# Reshaping a nanobody's interface with a glyoxalase-like protein

The target is a glyoxalase-like domain-containing protein from Lachnospiraceae.

Target sequence: MYEYEEECLEVFLKKQAQILGRVEFTTKEEADAFLSDCMACVCENLEEVREYLEEAGMDAYGMSDTELLSQSELFALSGGRFLVVEG

Starting nanobody, numbered sequentially along the chain: QVQLQESGGGLVQAGGSLRLSCAASGITISNNPVAWYRQTPGKQRERIAIIYRIGIINYVDSVKGRFTISRDDAKNTMYLQMNSLIPEDTAVYYCNLRLGIDGPRYHFWGRGTQVTVSS

The two are predicted to dock like this:
């Protein structure tokens, strides 16, 4: 049983190069362990995304919504949610 | 009290090398991600190297092949070896320790050390 939902693992495995610059992981077990190590968060909206990124040391409150949505830390999920991974 | 203390910064000519050290006290670095960041005036702080808890190392492209992050858990210290320095590497360098596995997420930061690369 994984810590992160299946959608998070599938999206991360597909798009991990966005954070890592390469494909490092190929299994859900690997992705789950990495996301846990990063303390990755499922955020319901952009306010939660800003909060997470501020805790990670980014000036997210100084970004426009457009700039924020373009950050490599964000992975879109269903339902207007985001998986946010501190890289 | 938790402290991260950088050392090893300074003035160096282009093509030269520096080794930055960051000693932690009041907390252990073992089993936690460690990273180096840098910042120039007017820009956001940039993470340039990280060792993730699972042991994977990542670098931004601008330093890849020139900089090496390492750690010595027995000495509770992390390092950044900086080779082939160029003027664009001029910045304040910060060490960073990430904590939060069974508690609130914290980033601990050093106070920064200036690196200046002259041409």

All structures and binding effects described here are computed, not measured.

## CDR3, CDR2 and the target's C-terminus

Round 1. The binder bearing asparagine in place of Arg98 and proline in place of Leu99 is predicted to stick to the target about as well as the starting design. Asn98 keeps a hydrogen bond to the backbone of target Gly87 but loses the salt bridge to target Glu86, while position 99 makes little contact either way. The pose shifts, and new contacts, including binder Tyr37 against target Met58, may offset the loss. The starting design remains the parent sequence, which only an improvement replaces.

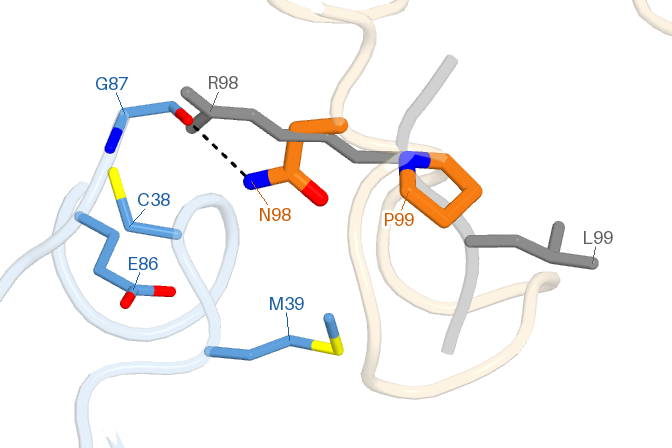
Asn98 and Pro99 near target Met39, Glu86 and Gly87, with old side chains gray, new ones orange and target residues blue. The close-ups each come from a single predicted structure, whose polar contacts are dashed; the description keeps to bonds found in a majority of the models.

Round 2. With glycine in place of Ile50 and serine in place of Tyr52, the variant is predicted to bind far less strongly than the parent sequence. No reliable pose emerges. The binder's Tyr52 ring rests on target Phe34 and Cys38, and Ile50 grazes target Gly87, so shrinking both probably removes nonpolar packing.

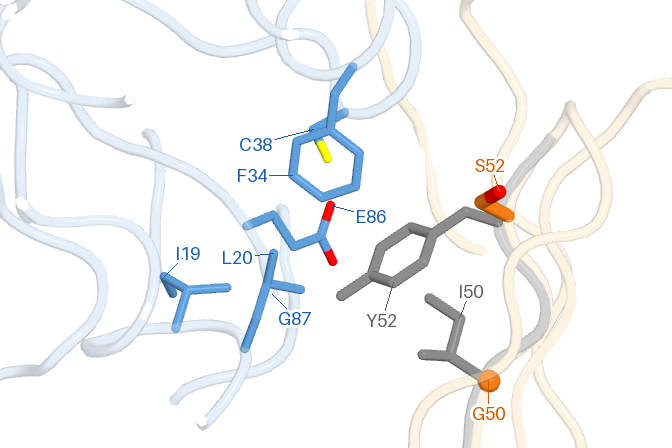
Gly50 and Ser52, overlaid on the parent pose, near target Phe34, Cys38 and Gly87.

Round 3. Relative to the parent sequence, glycine in place of both Arg98 and His107 seems to strongly disfavor the modeled complex. Both original side chains make polar contacts with target Glu86. The variant cannot be placed confidently, but glycine offers that carboxylate no side chain and may also make CDR3 too flexible.

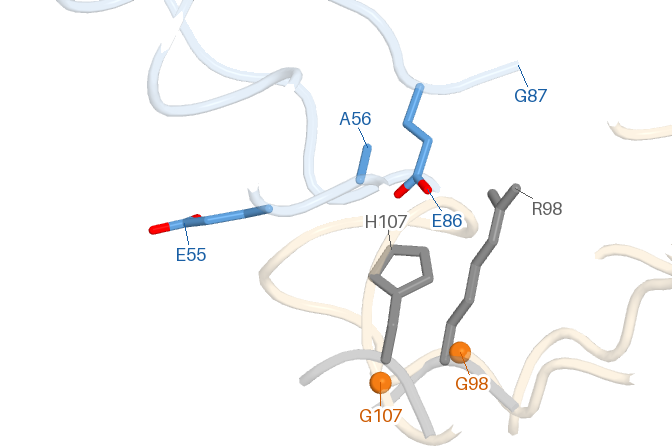
Gly98 and Gly107, overlaid on the parent pose, near target Ala56, Glu86 and Gly87.

Round 4. Modeling suggests that tryptophan in place of both Tyr52 and His107, tyrosine in place of Asn58 and asparagine in place of Arg105 loosen binding. The pose is uncertain. Asparagine cannot reproduce Arg105's salt bridge to target Glu55, and three larger rings may crowd the interface.

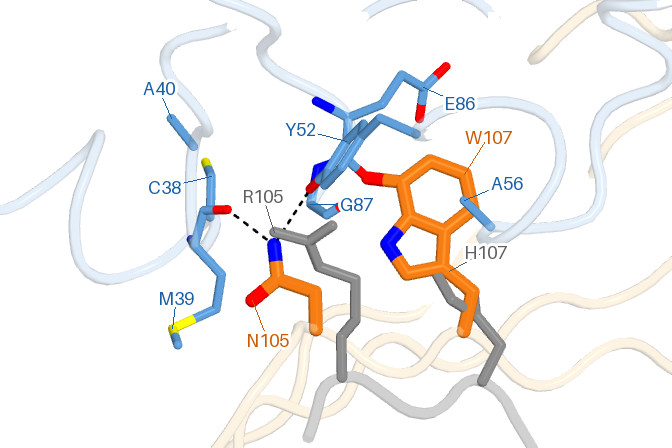
Asn105 and Trp107 near target Met39, Tyr52, Ala56 and Glu86.

Round 5. The binder bearing arginine in place of Asn58, phenylalanine in place of Ile101 and serine in place of Arg105 is expected to stick far worse than the parent sequence. Again the pose is unresolved. Serine lacks Arg105's reach toward target Met39 and Glu55, and an arginine at 58 could repel target Arg22, Asn58's hydrogen-bond partner.

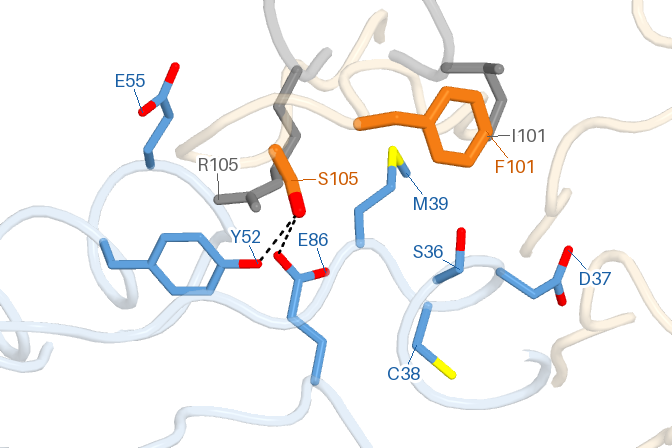
Ser105 and Phe101 near target Met39, Tyr52 and Glu55.

## The rim and the base of CDR3

Round 6. With serine in place of Ile57 and glutamate in place of Pro104, the variant is predicted to bind more strongly and becomes the parent sequence. Position 57 keeps its backbone hydrogen bond to target Arg22, and Glu104 only brushes target Met39. The benefit may be indirect, since binder Asn58 gains a hydrogen bond to the backbone of target Ile19.

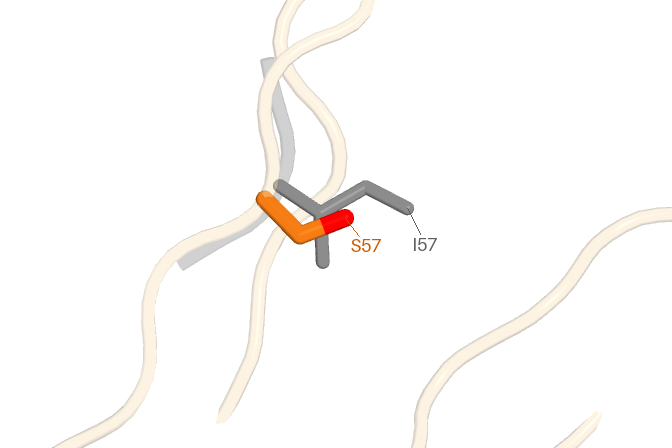
Serine in place of Ile57, with no target residue close enough to draw.

Round 7. Threonine in place of Pro33 and histidine in place of Leu99 seem to favor complex formation in the prediction, and both carry forward. Position 33 trades a faint contact with target Asp37 for one with target Gly87. His99 has no steady partner, and binder Tyr52 leaves target Cys38. These contacts do not explain the gain.

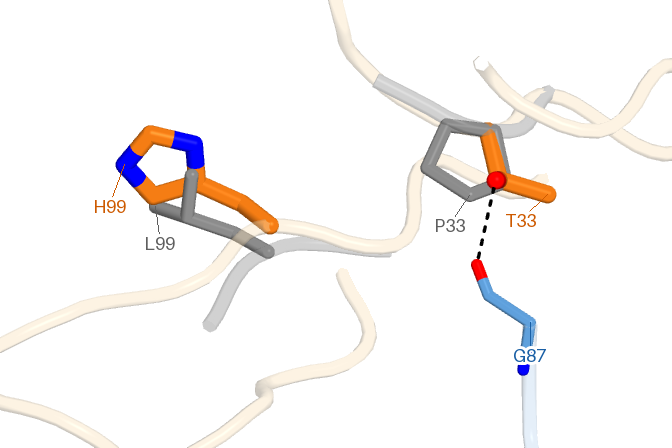
Thr33 and His99 with target Gly87, the old binder overlaid on the new pose.

Round 8. Modeling suggests that asparagine in place of both Ser57 and Arg98, with aspartate in place of Gly103, greatly loosens binding. No dependable pose results. In the current parent sequence, Arg98 forms a salt bridge with target Glu73 and hydrogen-bonds to the backbone of target Glu86. Removing a positive charge while adding a negative one probably suits this acidic surface poorly.

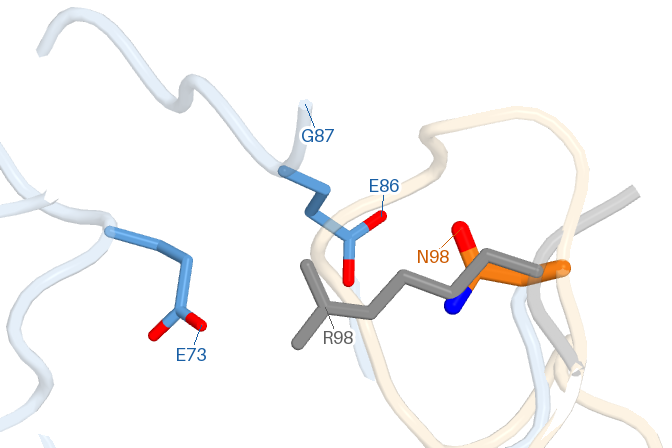
Asn98, overlaid on the parent pose, near target Glu73, Glu86 and Gly87.

## CDR2 and the target's nonpolar patch

Round 9. The binder bearing tryptophan in place of both Ile54 and Glu104, methionine in place of Ile56 and glutamate in place of Gly103 is predicted to stick worse than the parent sequence. Where Ile54 lies against target Phe25 and Phe34, Trp54 reaches target Ile19, Leu20, Phe34 and Gly87. Trp104 meets target Tyr52 and Glu55. However, the pose shifts and binder Tyr52 and Asn58 lose their packing against target Leu20, so the new contacts may displace more useful ones.

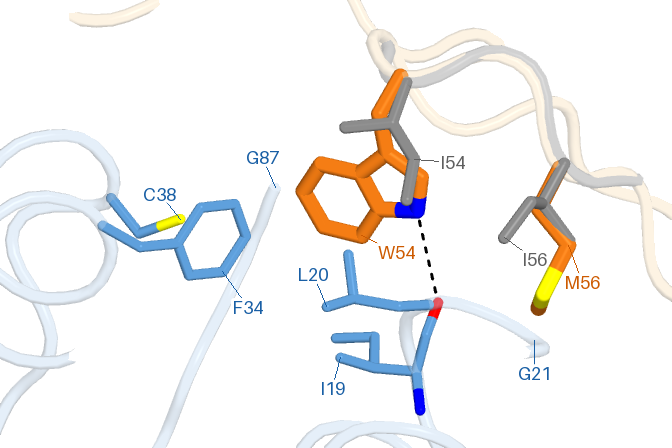
Trp54 and Met56 near target Ile19, Leu20 and Phe34, the old binder overlaid on the new pose.

Round 10. With lysine in place of Ile54 and alanine in place of Tyr106, computed binding is far weaker than for the parent sequence. The variant has no trustworthy pose. Lysine would bring a charge to a nonpolar contact with target Phe25 and Phe34. Tyr106 only skims target Ala56, although it might support CDR3's shape.

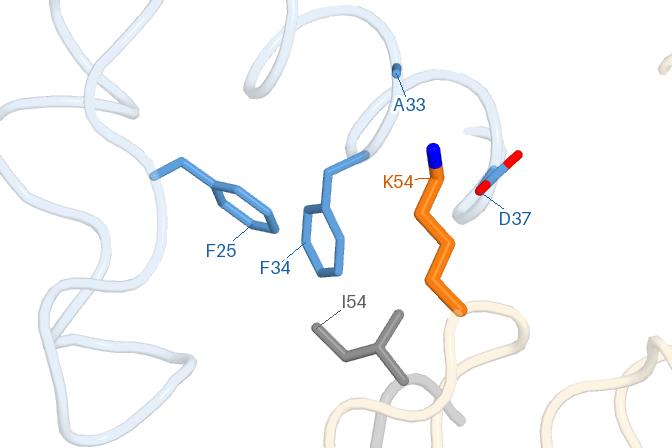
Lys54 near target Phe25, Phe34 and Asp37.

Round 11. Phenylalanine in place of Tyr52, isoleucine in place of Gly100 and alanine in place of Ile101 seem to favor the modeled complex, and all join the parent sequence. Phe52 gives up a hydrogen bond to the backbone of target Ile19 but still sits against target Ile19, Leu20 and Gly87. Ile100 covers target Cys38 and Met39, where glycine made almost no contact, while position 101 stays unengaged. The added packing plausibly helps, though no mutation is tested alone.

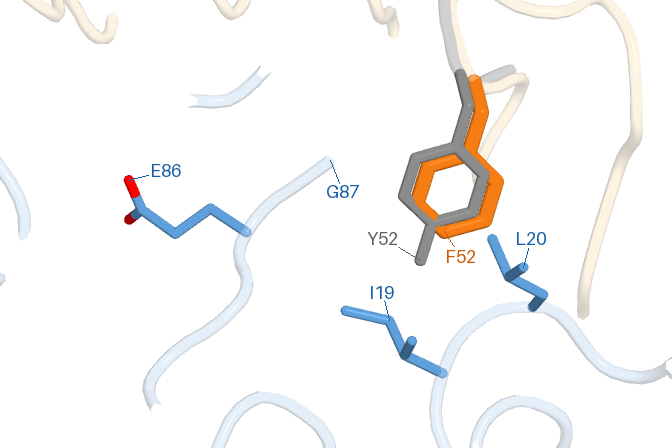
Phe52 near target Ile19, Leu20 and Gly87.

Round 12. Modeling suggests that methionine in place of Asn58 and isoleucine in place of Tyr106 sharply loosen binding. The pose becomes uncertain. Asn58 nestles against target Leu20 and Gly21 and hydrogen-bonds to the backbone of target Ile19, which methionine's side chain cannot do. As in round 10, losing Tyr106 may also matter.

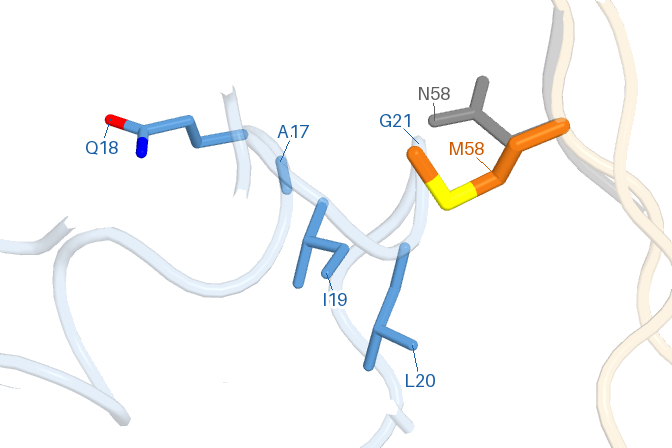
Met58, overlaid on the parent pose, near target Ile19, Leu20 and Gly21.

Round 13. The binder bearing valine in place of Ile54, isoleucine in place of Ser57 and glycine in place of Asp102 is expected to stick far worse than the parent sequence. The shorter Val54 keeps target Phe34 but loses target Phe25. Position 57 still grazes target Leu20, and position 102 has no steady contact. Such small changes do not explain so large a drop.

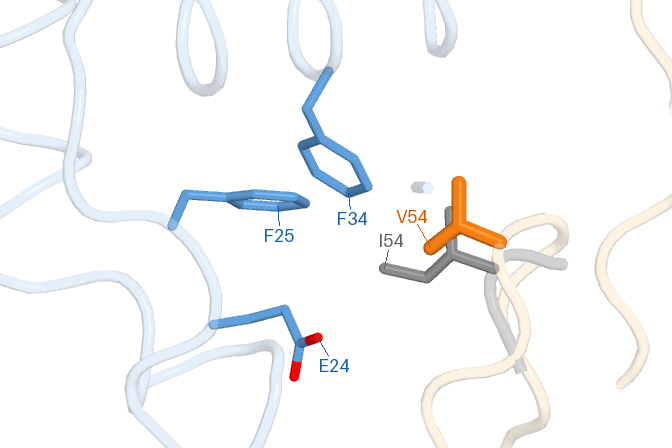
Val54 near target Glu24, Phe25 and Phe34.

Round 14. With isoleucine in place of both Val34 and Ser57, valine in place of Ile54 and lysine in place of Arg98, the variant is predicted to bind more strongly and becomes the parent sequence. Lys98 lies against target Glu86, giving up arginine's salt bridge to target Glu73. Ile34 has no steady target contact, but binder Thr33 and Phe52 gain packing against target Gly87 and Phe34, respectively. Because Val54 and Ile57 also appear in round 13, the difference presumably comes from Ile34, Lys98, the retained Asp102 or a combination.

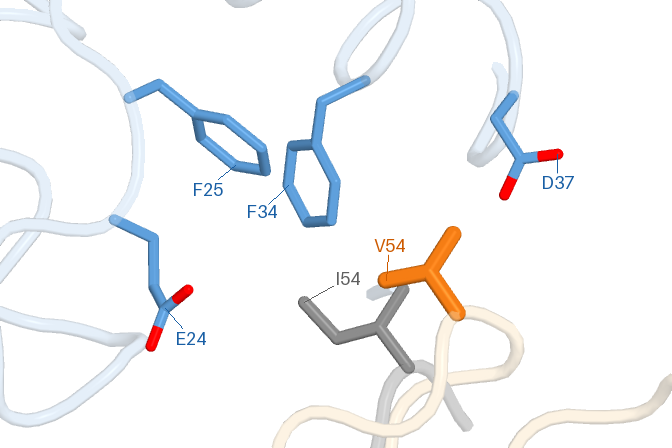
Val54 near target Phe25, Phe34 and Asp37.

## Around the target's Asp37 and Glu86

Round 15. Relative to the parent sequence, leucine in place of Thr33 and methionine in place of Lys98 seem to strongly disfavor the predicted complex. Thr33's hydrogen bond to the backbone of target Gly87 disappears, as does Lys98's contact with target Glu86. The pose shifts, bringing both replacements near target Asp37 and breaking binder Arg47's salt bridge to target Glu73. The target's acidic C-terminus probably prefers polar partners here.

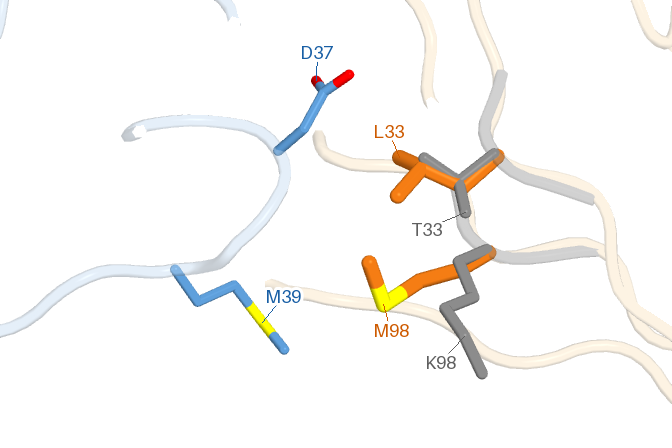
Leu33 and Met98 near target Asp37 and Met39, the old binder overlaid on the new pose.

Round 16. The modeled complex suggests that aspartate in place of His99, lysine in place of Glu104, serine in place of Tyr106 and tyrosine in place of His107 loosen binding. The first three positions make little or no contact. Tyr107 stays on target Ala56 but hydrogen-bonds to target Tyr52 instead of target Glu86, which also loses its salt bridge with binder Arg105. Depriving that carboxylate of these partners is a likely cause.

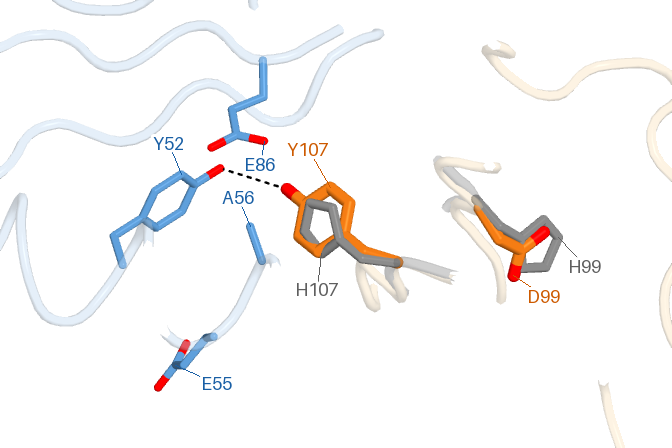
Tyr107 and Asp99 with target Tyr52, Ala56 and Glu86.

Round 17. The binder bearing threonine in place of Phe52, lysine in place of Arg53, serine in place of Ile56 and tyrosine in place of His107 is predicted to stick far worse than the parent sequence. Lys53 preserves the salt bridge to target Asp37, and here Tyr107 does hydrogen-bond to target Glu86. Thr52, however, loses target Ile19 and Phe34, and Ser56 loses target Glu24 and Phe25, making reduced packing the likelier explanation.

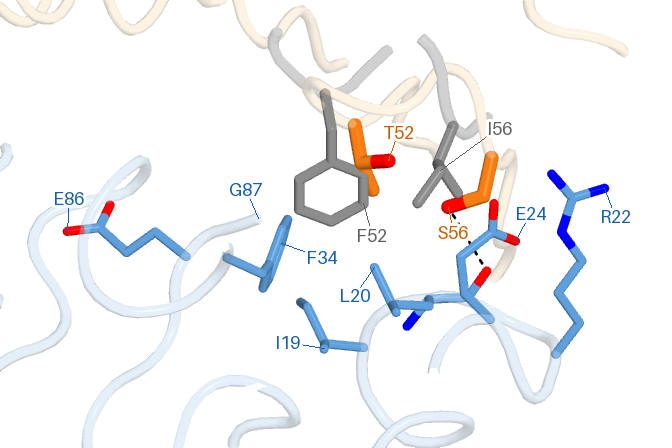
Thr52 and Ser56 near target Ile19, Leu20, Glu24 and Phe34.

## The whole interface

The best design comes from round 14 and is predicted to bind far better than the start. It carries the mutations to Thr33, Ile34, Phe52, Val54, Lys98, His99, Ile100, Ala101 and Glu104, with position 57 back to isoleucine.

Final sequence: QVQLQESGGGLVQAGGSLRLSCAASGITISNNTIAWYRQTPGKQRERIAIIFRVGIINYVDSVKGRFTISRDDAKNTMYLQMNSLIPEDTAVYYCNLKHIADGERYHFWGRGTQVTVSS

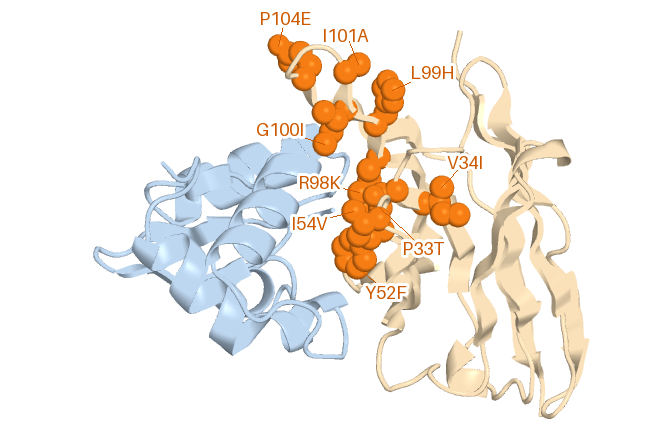
The final complex, with the target pale blue, the binder pale orange and side chains that differ from the start as orange spheres.

Because the mutations come in groups, preferences at single positions are inferences. The predictions favor nonpolar cover for target Ile19, Leu20, Phe25 and Phe34, supplied by an aromatic ring at binder position 52 and branched aliphatic side chains at 54 and 56. Binder Ile100 similarly covers target Cys38 and Met39, while framework Tyr37, Arg45 and Trp109 meet target Met58.

The predictions also favor positive or hydrogen-bonding partners for the target's acids: binder Lys98, Arg105 and His107 around target Glu86, binder Arg53 at target Asp37, and binder Arg47 at target Glu73. Small polar side chains, the binder's Thr33 and Asn58, suit the target backbone at Gly87 and Ile19.

They disfavor combinations that put small polar residues at binder positions 52 or 56, lysine or tryptophan at 54, or bulkier residues at 58. They likewise argue against stripping the charge from 98 or 105, and suggest caution in replacing Asp102 or Tyr106, despite how little those two touch the target.